Editing an antibody Fv against a clostridial DUF5659 domain-containing protein

Target, a DUF5659 domain-containing protein from Clostridia: MREYRTKSINIATVLLTQGVKLKRVEGDREKYFVFEDTEDRPKIIQDFINKELKVNINDFLNNQKNLKNLIFS

Starting Fv, heavy chain (HC) and light chain (LC): VH: QVQLVQSGPEVKKPGASVKVSCKASGYTVGNYAHSWVRQAPGQGLEWLGWILPIFYAENYAQKFQGRVTMTTDTSTSTASMELRSLRSDDTAVYYCARDSGKRKKNQKNPLRFVMGPWGQGTLVTVSS VL: DIQMTQSPVSLSASVGDRVTITCRASQSVSSDLNWYQQKPGRAPKLLIYYASNLETGGPSRFSGRGSETEFSLTISSLQPEDFATYYCQQNYSESYTFGQGTKLEIK

Folding the sequences together gives this model.
């Protein structure tokens, strides 16, 4: 099973909003979110970078809140 | 008030499957991790795994990997555990338990849970 | 998997006694050690979390201590309702494991 790591909370929130499984968080001072990698992950991230990704904003905000609570609570 | 009520006792033959359910009240079931723990007659406690739907996350004990599936249904506020290919040594009381919400400061991997509220248990008997 | 070994496996004591139960891990679990109380026919109940924190509403006569591989649960003055089986459990690794339990009986 391939994995994708990111320290970007914005990228991690995008991946959660697309339904990608969060496997773990690792690191001490800098936290890395480790996701199960999928075939469409590169396109998702490219669309986000190019300002072409469309998401439900309430879903995105909820996922961002949940990720922040996970690492800062 | 937080409450977990489990389905009734089950009697199964070897090779069958069983699904035990855990109805949650007083909270949104998908927002908390739920663990499943079993206890064979006269024996200690054995953890089977947990599921946490808000992160699409699950973690099964190695011993049960491939035989167990944990799910959550938000419309019925129910967490469920299915154990397949039953053997006689799967006879046990099966408990669900919700994450307590208790955290350790500076947790390296925060996807670790302390089991707080527990259901009442479900006896599963596997006999020929 | 991390093996958790409790001592003793059973113990007889009188009301008012000070009782200590120990739990040893096969490798370090930091402070990620929890204690559960289970009465016959009942579900386990969280008592101590992360080595030394008493669960909300728990009796103050219960205390936990330890780190790494050596942990203990102490009851300062045993009450009739404390006769139960006690389990330690680590949540340090991805595979949670319990000790074999310590049955505390009335003398």
């Amino acid at each position: 099973m391939r994995e994708y790591r990111t320290k970007s909370i914005n990228i991690a929130t995008v991946l959660l909003t697309q339904g990608v499984k969060l496997k773990r968080v690792e690191g001490d001072r800098e936290k890395y979110f480790v996701f199960e990698d999928t075939e469409d992950r590169p396109k998702i991230i490219q669309d986000f970078i190019n300002k072409e990704l469309k998401v439900n904003i309430n879903d995105f905000l909820n996922n961002q809140k949940n990720l922040k609570n996970l690492i800062f609570s | 008030q937080v409450q977990l009520v489990q389905s009734g006792p089950e009697v199964k033959k070897p090779g069958a499957s069983v699904k035990v359910s855990c109805k949650a009240s007083g909270y949104t079931v998908g927002n908390y991790a739920h663990s499943w723990v079993r206890q064979a007659p006269g024996q200690g406690l054995e953890w089977l795994g947990w599921i946490l739907p808000i992160f699409y996350a699950e973690n099964y004990a190695q011993k049960f990997q491939g035989r167990v599936t944990m799910t959550t249904d938000t419309s019925t506020s129910t967490a469920s555990m299915e154990l397949r290919s039953l053997r006689s040594d799967d006879t046990a009381v099966y408990y669900c338990a919700r994450d307590s919400g208790k955290r350790k400061k500076n947790q390296k991997n925060p996807l670790r849970f302390v089991m707080g509220p527990w259901g009442q248990g479900t006896l599963v008997t596997v006999s020929s | 998997d991390i093996q958790m070994t409790q001592s003793p496996v059973s113990l007889s004591a009188s009301v008012g006694d000070r009782v200590t139960i120990t739990c040893r891990a096969s490798q370090s679990v930091s402070s990620d050690l929890n204690w559960y109380q289970q009465k016959p026919g009942r579900a386990p109940k969280l008592l101590i979390y992360y080595a030394s924190n008493l669960e909300t509403g728990g009796p103050s006569r219960f205390s936990g201590r330890g780190s790494e591989t050596e942990f203990s649960l102490t009851i300062s003055s045993l009450q009739p309702e404390d006769f139960a089986t006690y389990y330690c459990q680590q949540n340090y690794s991805e595979s949670y494991t319990f000790g074999q339990g310590t049955k505390l009986e009335i003398k």

Numbering runs sequentially along each chain, and residues marked HC belong to the binder. Structures and outcomes here are all model predictions, so experiments could show something different.

The site combined helical residues (Leu16, Asn66, Leu67, Leu70) with a stretch of loop and strand from Gly19 to Lys31. The starting Fv met it through HC residues 54, 55, 56 and 58 in CDR-H2 and 107 to 111 in CDR-H3, with no LC contacts noted. Each round was compared with the reference, the best design up to that point.

Round 1. HC Y56F left predicted binding about the same. In CDR-H2, HC Phe56 lay against target Leu16, Gly19 and Lys21, just as the tyrosine had. The ring alone maintained these contacts, suggesting that the hydroxyl added little. The starting design remained the reference.

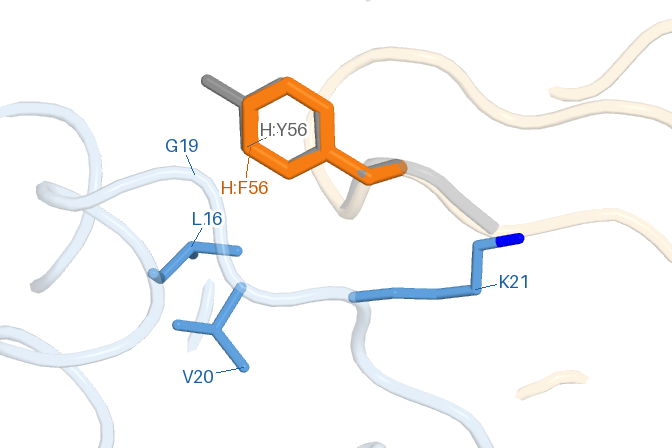
HC Y56F, with the old side chain in gray, the new one in orange, and target Leu16, Gly19, Val20 and Lys21 in blue. In every panel, a dashed line is a polar contact in that particular model; only those that persist from model to model count as bonds in the text.

Round 2. HC Y56R was predicted to improve binding. HC Arg56 kept the tyrosine's contacts and added a hydrogen bond to the backbone of target Leu16. Arginine offers a long aliphatic stem and donors able to reach a backbone carbonyl, which may explain the gain. Farther away, HC Lys108 formed a salt bridge with target Asp28 and HC Asn109 settled against target Val25, so these may have contributed too. This design became the reference.

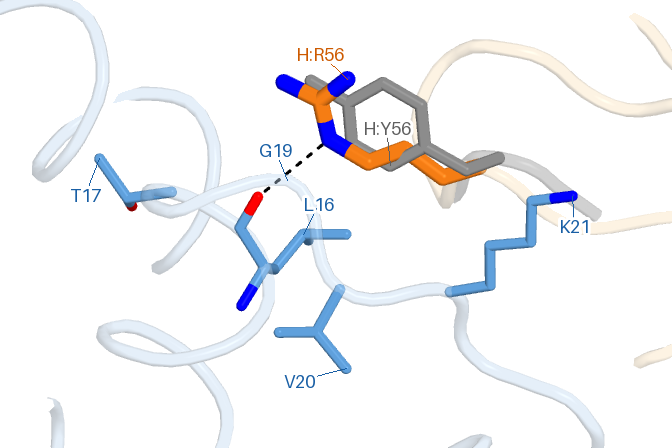
HC Y56R near target Leu16, Thr17, Gly19, Val20 and Lys21.

Round 3. HC A57G/N109G/L111F ranked far lower, and the complex could not be modelled reliably. In the reference, HC Ala57 grazed target Leu22, HC Asn109 touched target Arg24 and Val25 and hydrogen-bonded to the Val25 backbone, and HC Leu111 rested on target Leu22, Arg24 and Leu70. The glycines may have loosened both loops, or the phenyl ring may have fitted poorly. The causes could not be separated, and the edits were dropped.

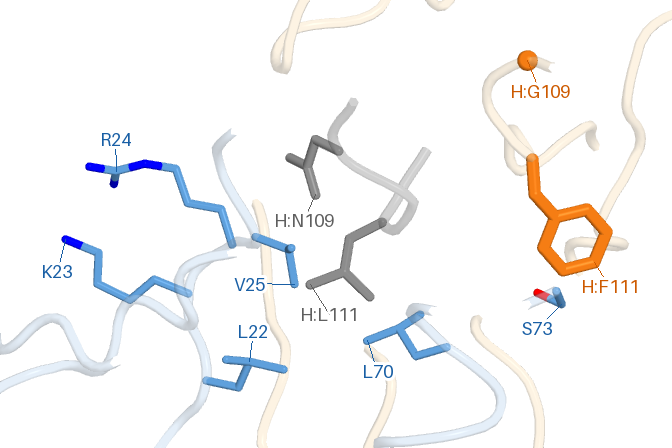
HC L111F and N109G overlaid on the reference pose, with target Leu22, Arg24, Val25 and Leu70.

Round 4. HC A57E/K108R/L111Y was strongly disfavored by the calculation and gave no dependable pose. The edits put a charge beside hydrophobic target Leu22 and a bulky, polar-tipped ring where HC Leu111 had fitted. They also replaced HC Lys108, which had paired with target Asp28 and made a backbone hydrogen bond to target Lys31, although arginine preserved its charge. No single edit could be blamed, and none was kept.

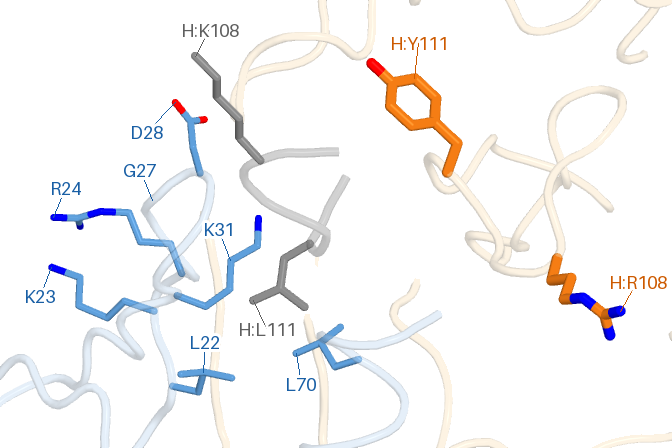
HC K108R and L111Y overlaid on the reference pose, with target Leu22, Arg24, Asp28, Lys31 and Leu70.

Round 5. HC Y32H/K108R/P110L was predicted to bind much more tightly. HC Pro110 had touched target Val25 and Leu70; leucine also reached Lys31 and Ile71 and formed a main-chain hydrogen bond with Val25. Unlike proline, leucine has a backbone NH to offer the edge of a strand. HC Arg108 kept the Asp28 salt bridge and lay against target Gly27, exchanging its hydrogen bond to Lys31 for one between its backbone and that of Gly27.

HC position 32, in CDR-H1, made no consistent target contact before or after. The salt bridge from HC Glu58 to target Lys21 disappeared, as did the close contact and hydrogen bond from HC Asn109 to Val25. The new packing and backbone pairing plausibly outweighed these losses, though the edits shared the credit. All three were carried into the new reference.

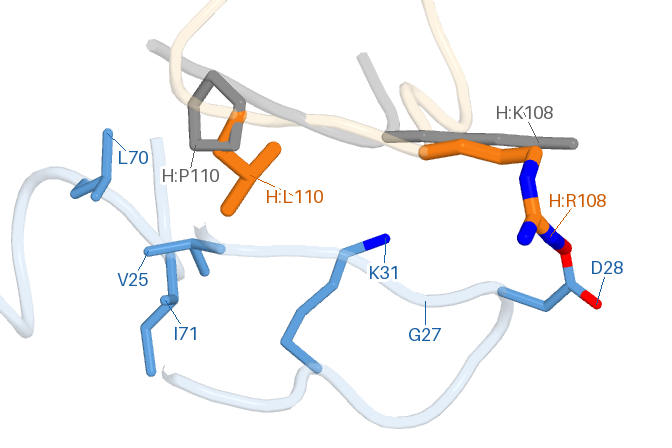
HC K108R and P110L among target Val25, Gly27, Asp28, Lys31, Leu70 and Ile71.

Round 6. HC R56F/R103H/L110P was expected to be a much weaker binder. HC Phe56 lacked the hydrogen bond to target Leu16. HC Pro110 lost the backbone pairing with target Val25 and the contacts with Lys31 and Ile71, while HC Arg108 lost its bond to target Gly27. HC position 103 in CDR-H3 went from brushing target Leu70 and Ser73 to brushing only Ser73. The earlier HC Glu58 and Asn109 bonds returned but apparently did not compensate. The reference stood.

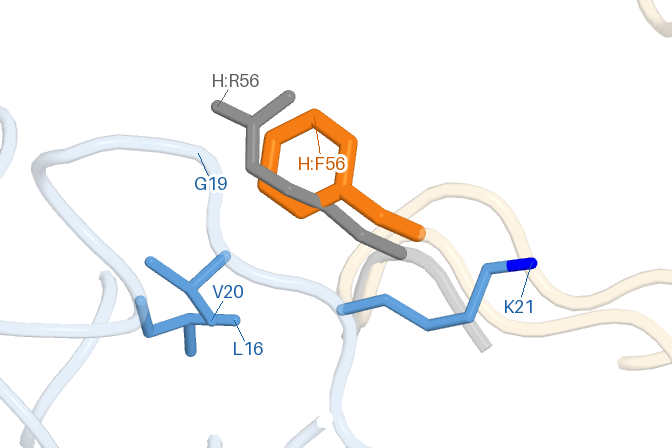
HC R56F beside target Leu16, Gly19, Val20 and Lys21.

Round 7. HC R108K made no appreciable difference to the ranking. Lysine retained the salt bridge with target Asp28 and the backbone bond with Gly27, while its packing shifted from Gly27 to Asp28. Either long cation seemed to serve, making the arginine an unlikely source of the gain in round 5. HC Arg108 stayed in the reference.

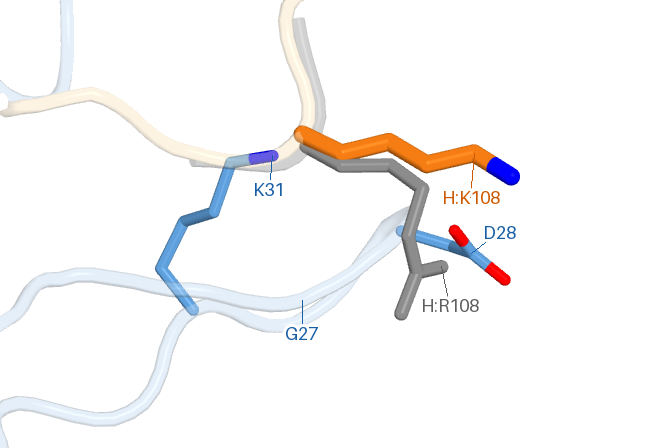
HC R108K with target Gly27, Asp28 and Lys31.

Round 8. HC F55N/R56Q/R103Y was predicted to impair binding severely, and the Fv could not be placed with confidence. HC Phe55 had nestled among target Leu16, Leu22, Asn66, Leu67 and Leu70, with a main-chain bond to Leu22. A small polar asparagine would fill that leucine-rich patch poorly. However, the edits also replaced HC Arg56, the partner of the Leu16 backbone, and peripheral HC Arg103, so the cause remained uncertain. The variant was set aside.

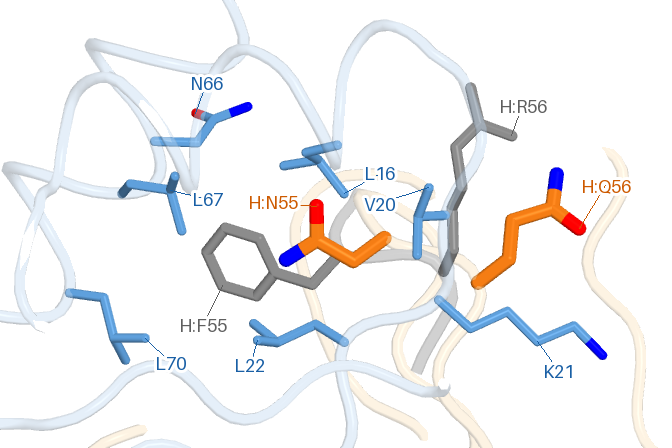
HC F55N and R56Q overlaid on the reference pose, with target Leu16, Lys21, Leu22, Asn66, Leu67 and Leu70.

Round 9. HC N109Q ranked far below the reference. Both asparagine and the slightly longer glutamine made only glancing contact with target Val25 and Glu26, so the contacts did not explain the drop. An effect on the shape of CDR-H3 was possible but not shown. HC Asn109 was retained.

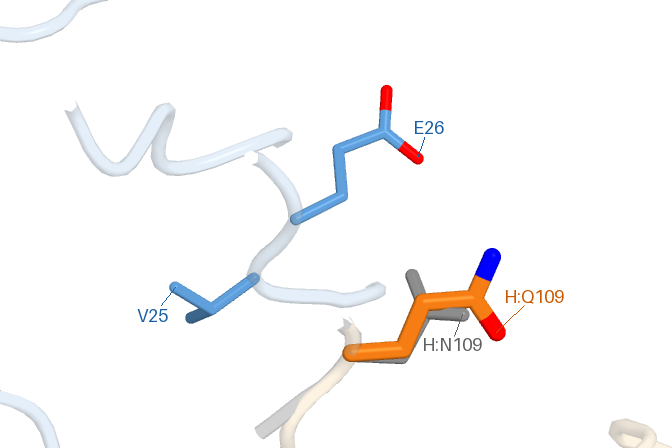
HC N109Q next to target Val25 and Glu26.

Round 10. HC I54T/F55L/L111W was heavily disfavored by the calculation, with no trustworthy arrangement of the complex. Threonine made the HC residue against target Asn66 smaller and more polar, and leucine removed the ring from the patch around target Leu16 and Leu67. Tryptophan added considerable bulk near target Leu22, Arg24 and Leu70. Any of these could have spoiled the fit, and the reference was unchanged.

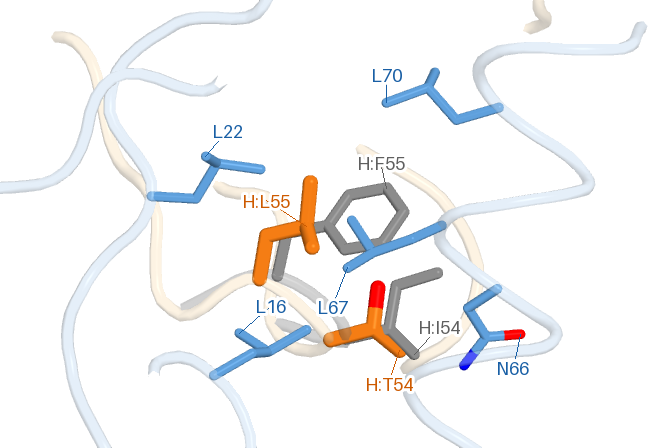
HC F55L and I54T overlaid on the reference pose, with target Leu16, Leu22, Asn66, Leu67 and Leu70.

Round 11. HC F55Y was predicted to bind far more weakly. Tyrosine kept the main-chain bond with target Leu22 and most of the ring contacts, but lost Leu16. It gained a hydrogen bond to the backbone of target Asn66, and the HC Glu58 salt bridge with target Lys21 reappeared. The cost of fitting a hydroxyl into a largely nonpolar patch may have exceeded the value of these bonds. HC Phe55 stayed.

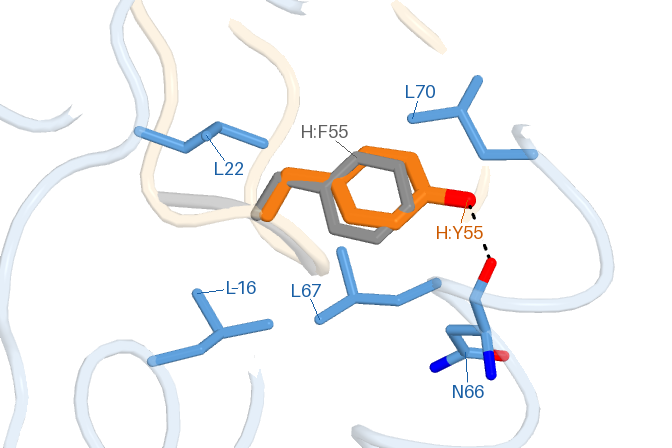
HC F55Y among target Leu16, Leu22, Asn66, Leu67 and Leu70.

Round 12. HC I54N was expected to be a considerably weaker binder. Isoleucine had sat firmly against target Asn66, whereas asparagine only skimmed Leu16, Asn63 and Asn66. Although its neighbor was polar, this position appeared to need nonpolar bulk against the helix more than another amide. The edit was not kept.

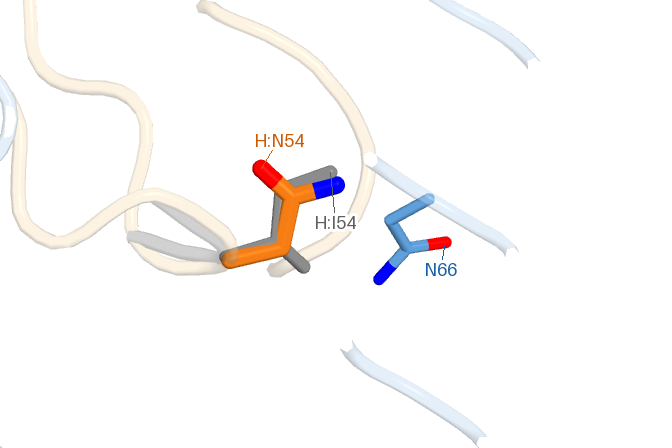
HC I54N beside target Asn66.

Round 13. HC L110T was predicted to impair binding sharply. Threonine held on to target Leu70 but lost Val25, Lys31 and Ile71, along with the main-chain bond to Val25. Since threonine also has a backbone NH, that group was evidently insufficient; leucine's longer hydrophobic side chain probably helped seat the loop. The HC Glu58 salt bridge returned, but the reference kept HC Leu110.

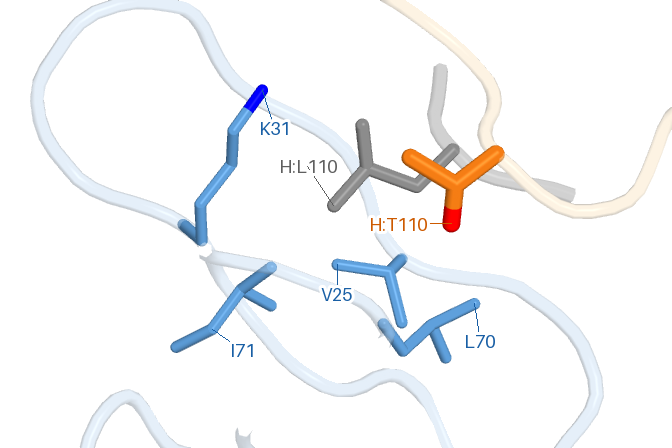
HC L110T with target Val25, Lys31, Leu70 and Ile71.

Round 14. HC R56H ranked about level with the reference. Histidine preserved the hydrogen bond to the target Leu16 backbone and lay against Leu16, Gly19, Val20 and Lys21, while HC Glu58 again paired with Lys21. Arginine and histidine both made the backbone bond that tyrosine and phenylalanine lacked, suggesting that a well-placed donor mattered more than a full positive charge. HC Arg56 remained.

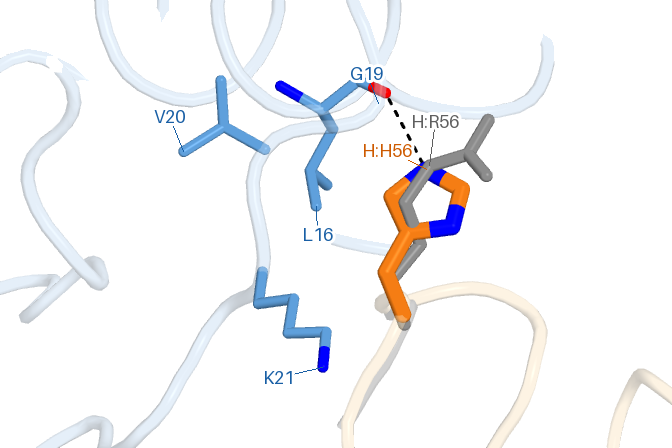
HC R56H near target Leu16, Gly19, Val20 and Lys21.

Round 15. HC F55Y/R56H/L110K ranked much lower. HC Tyr55 bonded to the target Asn66 backbone, this time keeping Leu16, and HC His56 behaved as in round 14. HC Lys110 retained the Val25 pairing and added hydrogen bonds to the backbone of target Ile71 and Ser73, but lost contact with Lys31. The HC Glu58 salt bridge formed, while HC Ile54 came away from Asn66. Tyrosine had already been disfavored alone, so the lysine's effect was unclear. None of the edits was adopted.

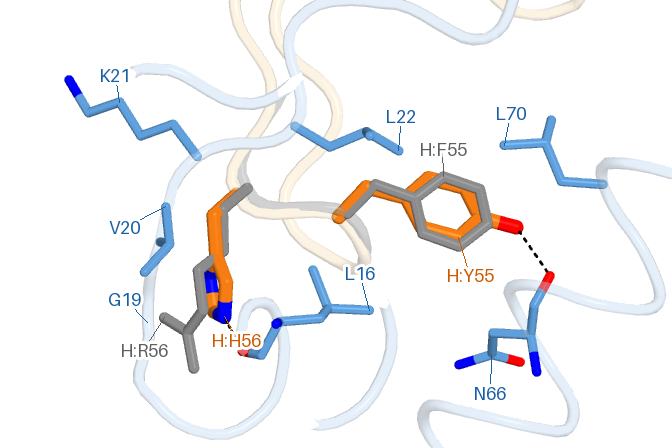
HC F55Y and R56H with target Leu16, Gly19, Lys21, Leu22, Asn66 and Leu70.

Round 16. HC R56T/R108K/L110K was predicted to bind much more weakly. The short HC Thr56 touched target Lys21 and made a main-chain bond with Leu22, but lost Gly19 and the Leu16 bond. HC Lys108 kept the Asp28 salt bridge while its backbone bond moved from target Gly27 to Lys31. HC Lys110 kept the leucine's contacts except Lys31, and the HC Glu58 salt bridge returned. As R108K alone had been neutral, the lost bond at 56 or the charge amid nonpolar residues at 110 seemed likelier causes. The reference held.

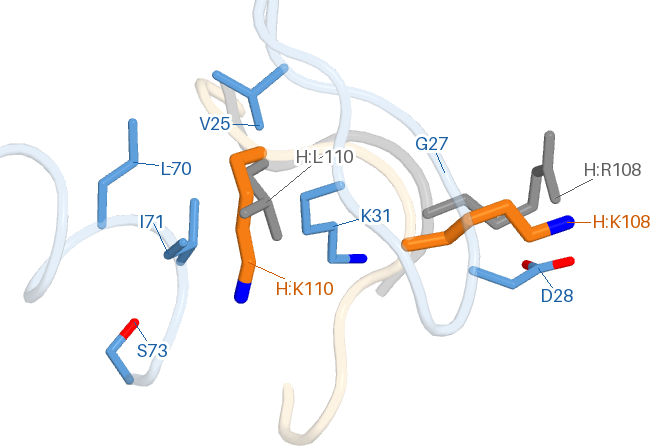
HC L110K and R108K with target Val25, Gly27, Asp28, Lys31, Leu70, Ile71 and Ser73.

Round 17. HC L111V was strongly disfavored by the calculation, and no reliable complex emerged. Leucine had spanned target Leu22, Arg24 and Leu70. Valine is also hydrophobic, but shorter and branched closer to the backbone, so it probably could not fill the same space. With the aromatic replacements, all tested alongside other edits, this suggested a need for leucine's particular shape. The edit was dropped.

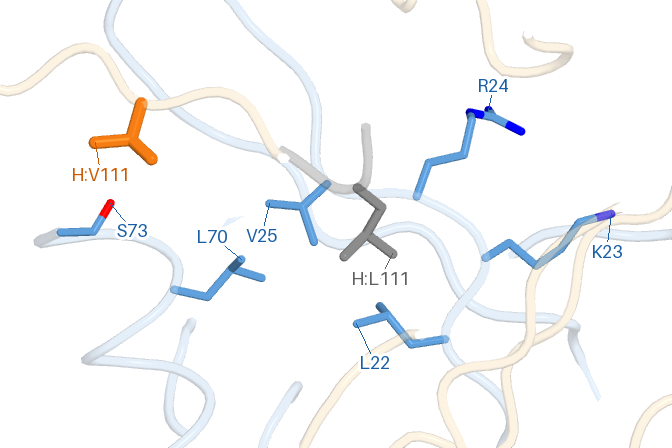
HC L111V overlaid on the reference pose, with target Leu22, Arg24, Val25 and Leu70.

The best design overall came from round 5 and carried HC Y32H/Y56R/K108R/P110L, with the LC unchanged. It ranked far above the start, and its interface was predicted with confidence.

Final Fv: VH: QVQLVQSGPEVKKPGASVKVSCKASGYTVGNHAHSWVRQAPGQGLEWLGWILPIFRAENYAQKFQGRVTMTTDTSTSTASMELRSLRSDDTAVYYCARDSGKRKKNQRNLLRFVMGPWGQGTLVTVSS VL: DIQMTQSPVSLSASVGDRVTITCRASQSVSSDLNWYQQKPGRAPKLLIYYASNLETGGPSRFSGRGSETEFSLTISSLQPEDFATYYCQQNYSESYTFGQGTKLEIK

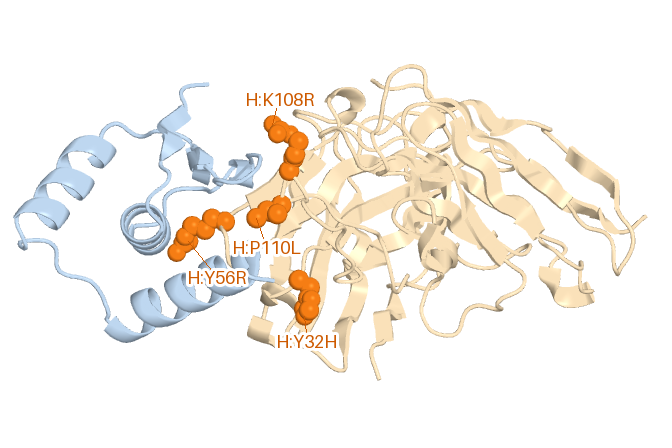
The whole final complex, with the target in pale blue, the binder in pale orange and the side chains that differ from the start as orange spheres.

For this target, the predictions favor closely fitting hydrophobic side chains from both HC loops. These are phenylalanine at 55 in the patch of target Leu16, Leu22, Leu67 and Leu70, isoleucine at 54 against Asn66, leucine at 110 against Val25, Leu70 and Ile71, and leucine at 111 across Leu22, Arg24 and Leu70.

Around this core, they favor arginine or histidine at HC 56 to bond with the target Leu16 backbone, and arginine or lysine at HC 108 to pair with Asp28. Backbone hydrogen bonds from HC 55, 107, 108 and 110 to target Leu22, Lys31, Gly27 and Val25, respectively, complete the modelled interface. The HC Glu58 salt bridge appears dispensable, and the role of HC His32 was never isolated.

The predictions argue against a hydroxyl at HC 55, small polar residues at 54 or 110, a shorter side chain at 111, and glutamine in place of Asn109. Proline or lysine at 110 and aromatics at 111 also look unpromising, though they were judged only alongside other edits. Added polar bonds did not rescue variants that disturbed the hydrophobic core.